# Side-chain swaps in a nanobody against peptide deformylase

The target is peptide deformylase from Rhodobacterales.

Target sequence: MSVLPILKWPDPRLTETCVPIDEVTDDIRTLAADMLETMYAAPGRGLAAPQVGAMVRMFVMDVGWKEGKSDPLICINPMLQEVGEDRVSNDEGCLSIPGVRASVNRPAQVQMVWSSLEGARYVQSFDGFAAACAQHELDHLDGIVTFDHLDAATRAALEADYEAQQ

Starting nanobody, numbered sequentially along the chain: QWQLVESGGGLVQAGGSLRLSCTASGFTGIINIAGWYRQTAGNEREWVAFISSGGNTDYADSVKGRFTISRDNAKNTVYLQMNSLKPEDTAVYYCAAMAFEISLRWHWGQGTPVTVSS

Predicted complex (target, then binder):
Amino acid sequence: MSVLPILKWPDPRLTETCVPIDEVTDDIRTLAADMLETMYAAPGRGLAAPQVGAMVRMFVMDVGWKEGKSDPLICINPMLQEVGEDRVSNDEGCLSIPGVRASVNRPAQVQMVWSSLEGARYVQSFDGFAAACAQHELDHLDGIVTFDHLDAATRAALEADYEAQQ
Amino acid sequence: QWQLVESGGGLVQAGGSLRLSCTASGFTGIINIAGWYRQTAGNEREWVAFISSGGNTDYADSVKGRFTISRDNAKNTVYLQMNSLKPEDTAVYYCAAMAFEISLRWHWGQGTPVTVSS
């Protein structure tokens, strides 16, 4: 198992749509473990496969680990099943856009469906920060980054700030 | 199975320093991530600092610049150097570690109390 390099904006793979995982191979199991190690080492609370250059529909998430409430998820072929009516804005950072935090408006509650490494189907409702995190990671699988949620003026300012920090 | 043992806690005056140690026993592989948490009565544990196997570190804002996490892989030991201690740093400090070759679950120490008197 190893810590993988995290791709940084504007790497073009961050804007590409990932392909579904048809079979959980040993390579996929290794990738999942490496993604968890990479997420914890960064540190982060979520990491999507395209952020480490793997263009497959998988993300990992553990929103409570810094608070001592670790519950890691490995989500294969995730999708939203239900989306709540209430919306909330949260400050979001991204491991692929270091030093930038943006206010992103999202559904406050979502229900997500995914497959485990063992092929079992899971359904889980998320609220609070977990809902924001799950949607953030799902976005990466569709080539959507934090900037894509912002108006043009706000995005231009934050991209300029990011480029200046490079 | 394997155990994490904390040491180095105690009573110290505000502005003082302590060095916590956490030694892993019963394990010879790689600790992929290790860290320190702390807990006050009636509150949830909160993270303090983390260090990866490659030496990447991060700190909670409340301790940044005052605390330093380090590791000695030959001794299977993780350290927390706590400088410029404040009364609000008073807590039970817990070591936590994950070894991916064993499992994807955090392993916890039993804690070492730190009291910072004003």

Every structure and outcome here comes from computational prediction, and none has been measured in the lab.

## D58Y

The nanobody's D58, in the CDR2 loop, rests against target P43. What happens when it becomes a tyrosine?

The variant ranks worse than the starting design, and its position on the target is uncertain. Aromatic rings often sit well against proline, but there may be too little room for one here.

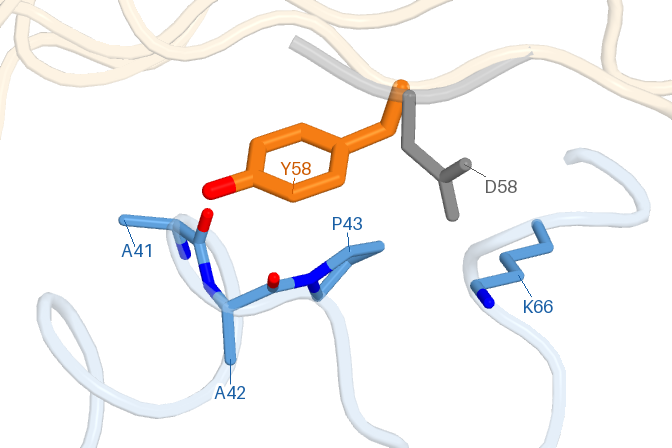
D58Y laid onto the earlier design's pose, with the old side chain in gray, the new one in orange and target A41, A42, P43 and K66 in blue. Throughout, dashed lines are the polar contacts of just the one model drawn; a bond that most other predictions lack is treated as absent in the text.

## S53W

Also in CDR2, S53 only grazes target E37. How does a tryptophan fare in its place?

It ranks worse, so the starting design stays. No reliable arrangement of the complex emerges, perhaps because the bulky ring suits the space beside a charged glutamate less well than a small hydroxyl does.

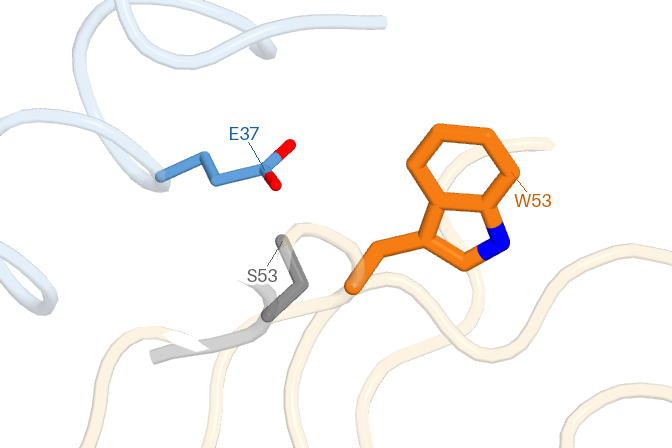
S53W beside target E37.

## W106F

In CDR3, W106 lies against target Y40 and S70 and hydrogen-bonds to S70. What does a swap to phenylalanine do?

This variant ranks better and becomes the best design so far. F106 keeps the packing with Y40 and S70 but gives up the hydrogen bond. That bond appears dispensable, and the smaller ring may fit more comfortably.

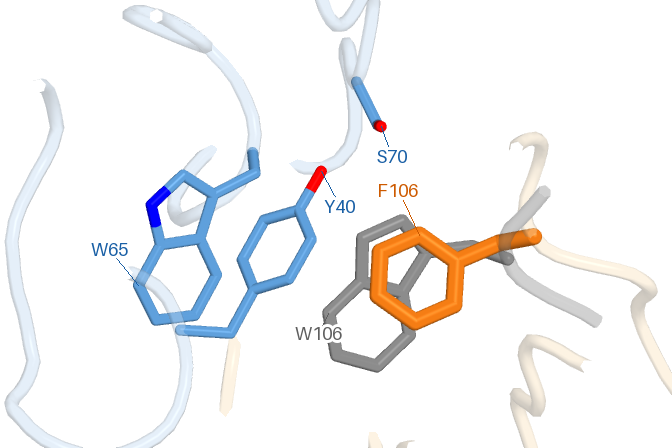
W106F with target Y40, W65 and S70.

## F106I

The nanobody now meets target Y40 and S70 with F106. How does isoleucine, another hydrophobic residue, compare?

It ranks far worse, with no dependable placement on the target. Isoleucine is shorter and branches close to the backbone, so it probably cannot replace the flat surface that a ring offers Y40.

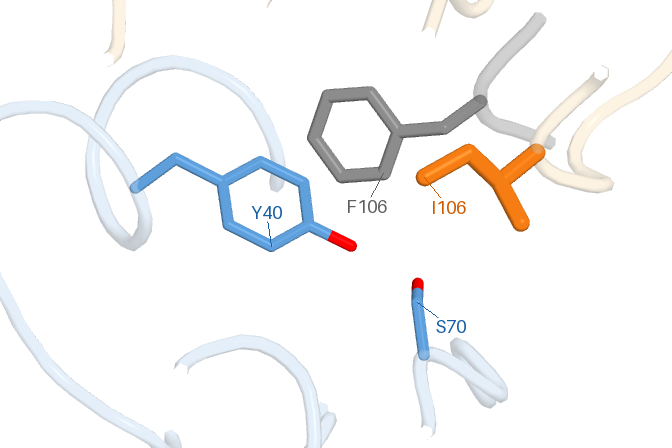
F106I with target Y40 and S70.

## F106L

Leucine branches at the same carbon as phenylalanine. What if it takes F106's place against target Y40 and S70?

The result is far worse, and the complex is again uncertain, so F106 stays. Together, the two aliphatic swaps suggest that this position needs an aromatic ring as well as hydrophobic character.

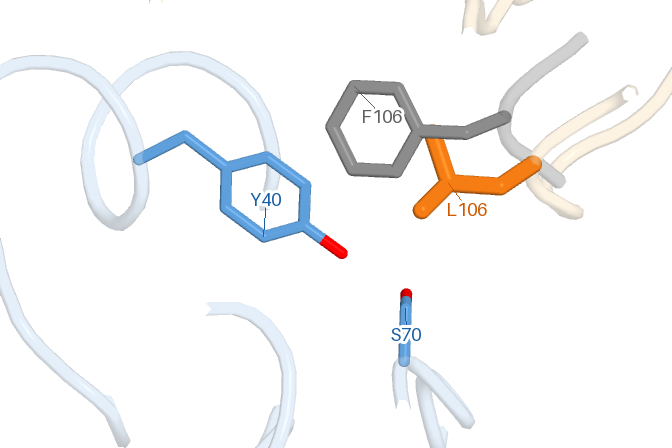
F106L with target Y40 and S70.

## N32P

In CDR1, N32 makes only glancing contact with target E37. What is the effect of a proline here?

The design ranks worse and cannot be placed with confidence. Proline restricts the backbone and removes both its NH and asparagine's polar amide, which could alter the loop or how it meets E37.

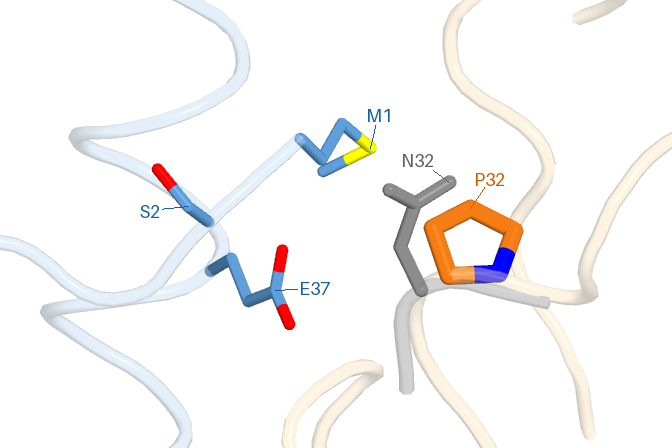
N32P near target M1, S2 and E37.

## F50Y/R105Y

F50 in CDR2 touches target Y40 and W65, while R105 in CDR3 forms a salt bridge with target D71. What happens when both become tyrosine?

The pair ranks far worse, leaving no trustworthy contacts to inspect. Y105 has no positive charge to offer D71, and Y50 may push a hydroxyl into snug aromatic packing. Either swap, or both, could be responsible.

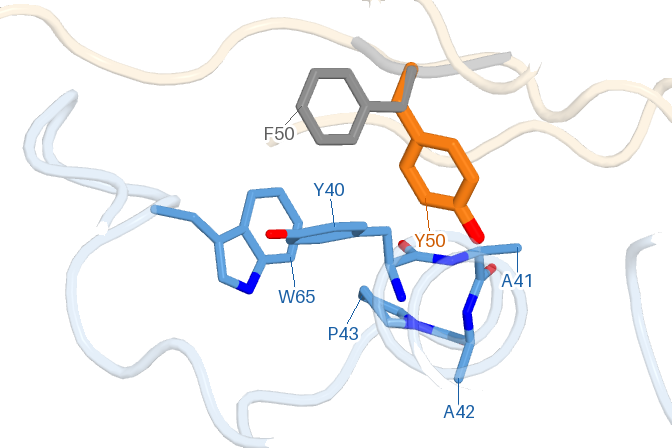
F50Y laid onto the earlier design's pose, with target Y40, A41, A42, P43 and W65.

## I33R

I33 in CDR1 sits against target E37 and Y40. How does arginine do there?

Far worse than isoleucine, and the prediction settles on no clear pose. A positive charge could in principle pair with E37, but this spot seems to call for compact hydrophobic packing.

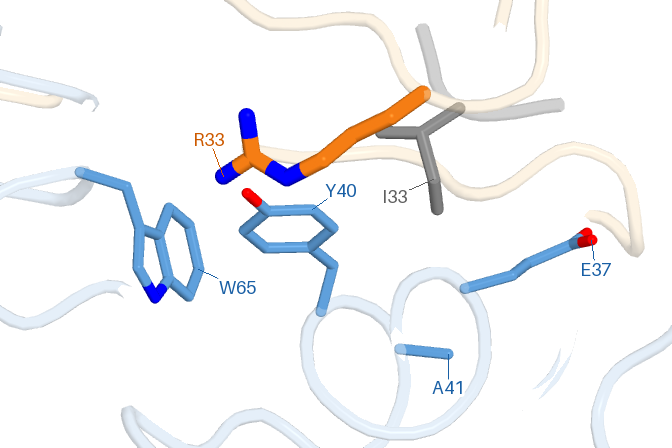
I33R among target E37, Y40, A41 and W65.

## I33P

What if the same I33, next to target E37 and Y40, becomes proline?

This variant also ranks far worse, and its binding geometry is unresolved. Proline is compact and nonpolar, but it may lack isoleucine's reach or bend the loop. The best design so far still carries only W106F.

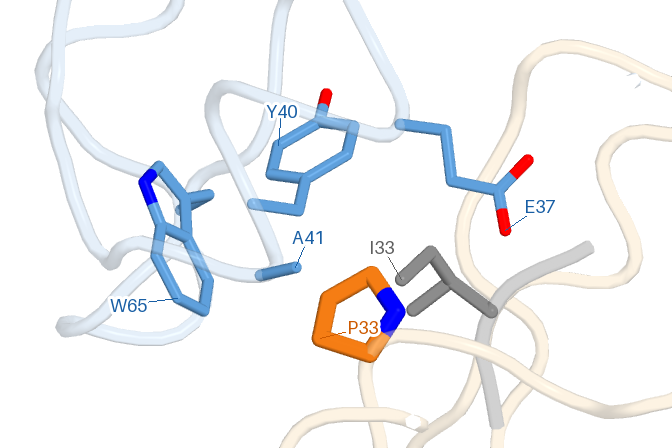
I33P among target E37, Y40, A41 and W65.

## N56D/F100L

N56 in CDR2 brushes target V3, and F100 in CDR3 lies on the target helix at A33, L36 and E37. What comes of swapping them for aspartate and leucine?

The variant ranks better, and both swaps carry forward. D56 still only brushes V3, while L100 rests on A33. A smaller side chain may sit more easily against the helix, though the contacts offer no clear explanation and this variant cannot separate the swaps.

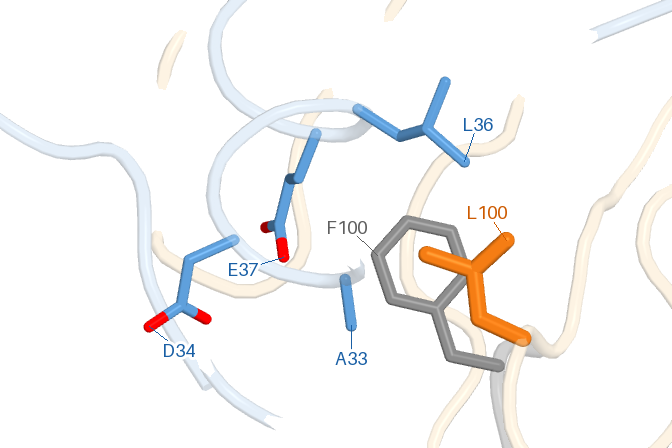
F100L with target A33, D34, L36 and E37.

## F106W

In this updated nanobody, F106 still contacts target Y40 and S70. How does a return to tryptophan play out?

It ranks worse, so phenylalanine remains. W106 keeps those contacts, restores the hydrogen bond to S70 and also reaches target W65. Elsewhere, nanobody N32 replaces nanobody S52 against target E37. Phenylalanine has now outranked tryptophan in two backgrounds, which suggests that the ring's fit matters more than the added contacts.

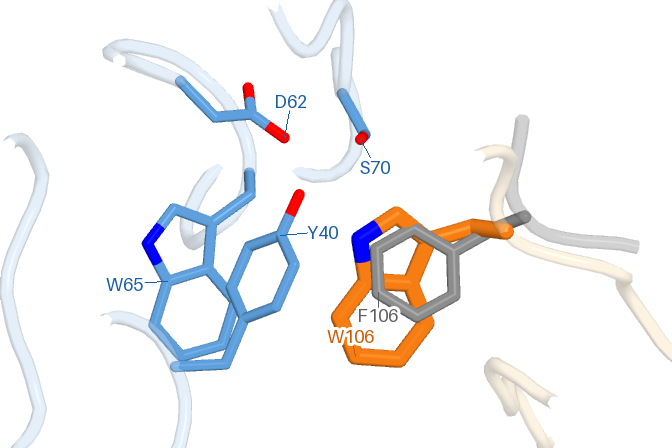
F106W with target Y40, D62, W65 and S70.

## D58S

Back in CDR2, D58 still leans on target P43. What does serine do at this position?

The design ranks far better, and S58 joins the best design so far. The serine hydrogen-bonds to the backbone of target Y40 and nestles against A41 and P43. Nanobody N32, W47 and L104 also gain contacts with target E37, P43 and P72, respectively.

A small, neutral hydroxyl can probably approach the target backbone more closely than a charged aspartate can. Tyrosine carries its hydroxyl at the end of a large ring, which may explain why it ranks worse here.

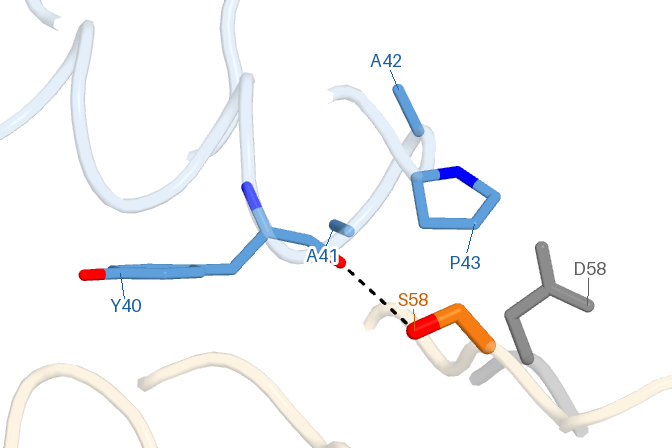
D58S with target Y40, A41, A42 and P43.

## S52D/L100Y

S52 in CDR2 skims target V3 and E37, and the nanobody's L100 now touches target A33 and L36. How do aspartate and tyrosine fare in their places?

Together they rank far worse. D52 presses on E37, bringing like charges close. Y100 contacts target M1 and A33 and hydrogen-bonds to the E37 backbone. Nanobody N32 loses its hydrogen bond and packing with E37, nanobody L104 trades target P72 for L36, and nanobody W108 picks up target G68. Charge repulsion is a plausible cause, but the larger ring at 100 may contribute too.

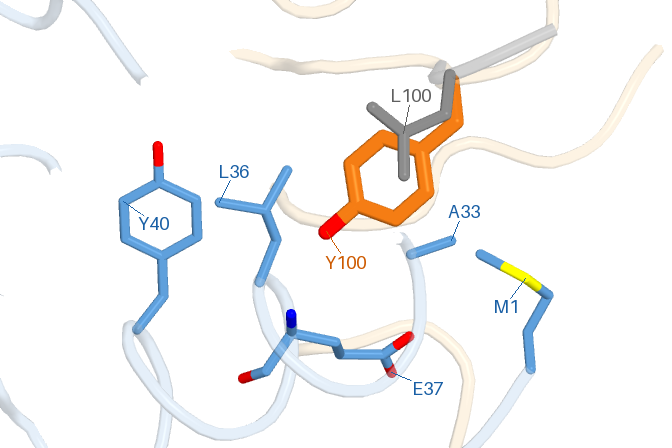
L100Y with target M1, A33, L36, E37 and Y40.

## S52N

What if the nanobody's S52, with its faint contacts to target V3 and E37, changes alone to neutral asparagine?

The ranking is worse. N52 only skims target S2, V3, E37 and A41, so the contacts give no clear reason. The position may simply favor a small side chain.

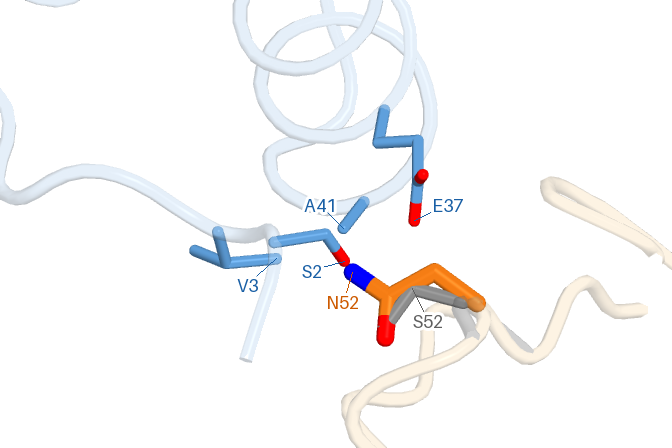
S52N near target S2, V3, E37 and A41.

## I30A/F50W

I30 in CDR1 touches target M1, and F50 in CDR2 meets target Y40 and W65. What follows from shrinking the first to alanine and enlarging the second to tryptophan?

This combination comes out far worse. A30 has no consistent target contact, and W50 keeps W65 but loses Y40. Nanobody M98 also loses Y40, while nanobody N32 gives up its hydrogen bond and packing with target E37 and touches M1. Either swap could be behind this rearrangement.

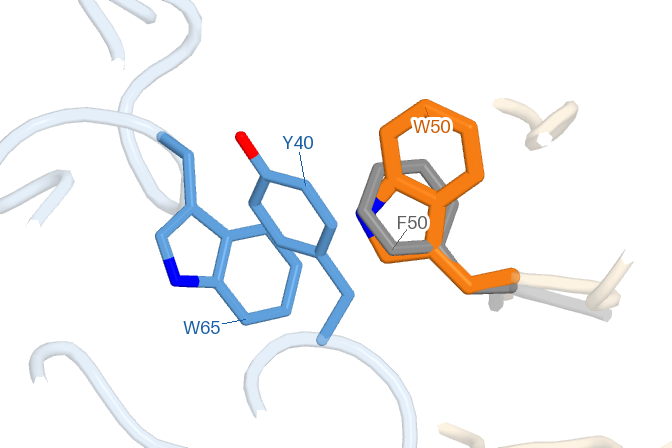
F50W with target Y40 and W65.

## D56N

The nanobody's D56 now rests against target V3. What does restoring the original asparagine do?

The ranking is about the same, and D56 stays. N56 makes the same contact, so the charge seems unimportant. This points to F100L as the likely source of the gain from N56D/F100L, although the background now includes S58.

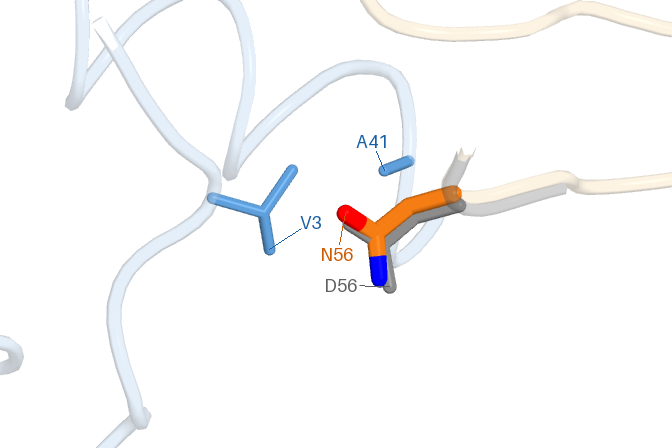
D56N with target V3 and A41.

## D56G

What happens if D56, the nanobody's contact with target V3, loses its side chain altogether?

Glycine leaves the ranking essentially unchanged, so D56 is kept. G56 hardly reaches V3, while nanobody S52 and L104 gain contacts with target E37 and L73, respectively. Either the V3 contact adds little or these shifts make up for it.

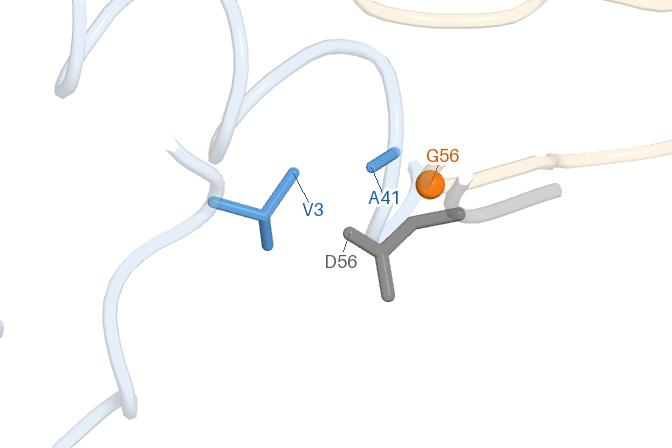
D56G with target V3 and A41.

## The resulting design and what the target wants

The best design overall carries N56D/D58S/F100L/W106F. It ranks far better than the start, and its interface is predicted with confidence.

Final sequence: QWQLVESGGGLVQAGGSLRLSCTASGFTGIINIAGWYRQTAGNEREWVAFISSGGDTSYADSVKGRFTISRDNAKNTVYLQMNSLKPEDTAVYYCAAMALEISLRFHWGQGTPVTVSS

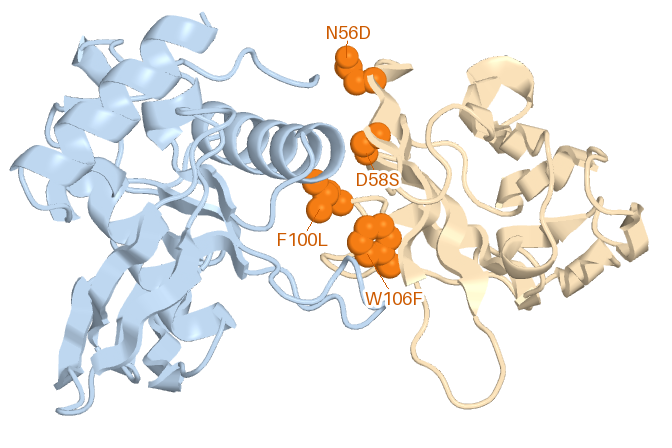
The whole final complex, with the target in pale blue, the nanobody in pale orange and the side chains that differ from the start as orange spheres.

The modelled interface centers on target Y40, which is surrounded by nanobody I33, F50, M98 and F106 and hydrogen-bonded through its backbone to S58. Nanobody N32 and S53 hydrogen-bond to target E37, and nanobody L100 rests on the same helix. The framework also takes part, though no swap tests its role: Y37 and W47 hydrogen-bond to the backbones of target W65 and K66, and E44 forms a salt bridge with target K69.

On the nanobody, the predictions favor a small hydrogen-bonding serine at 58 and an aromatic ring at 106, with phenylalanine ahead of tryptophan. They also favor hydrophobic isoleucine at 33, small polar side chains at 52 and 53, and probably leucine over a ring at 100. Position 56 accepts aspartate, asparagine or glycine about equally.

They disfavor proline at 32 or 33, arginine at 33, large rings at 53 or 58, and isoleucine or leucine at 106. A negative charge beside target E37 and changes to nanobody I30, F50 or R105 also look best avoided, though that evidence comes only from paired swaps.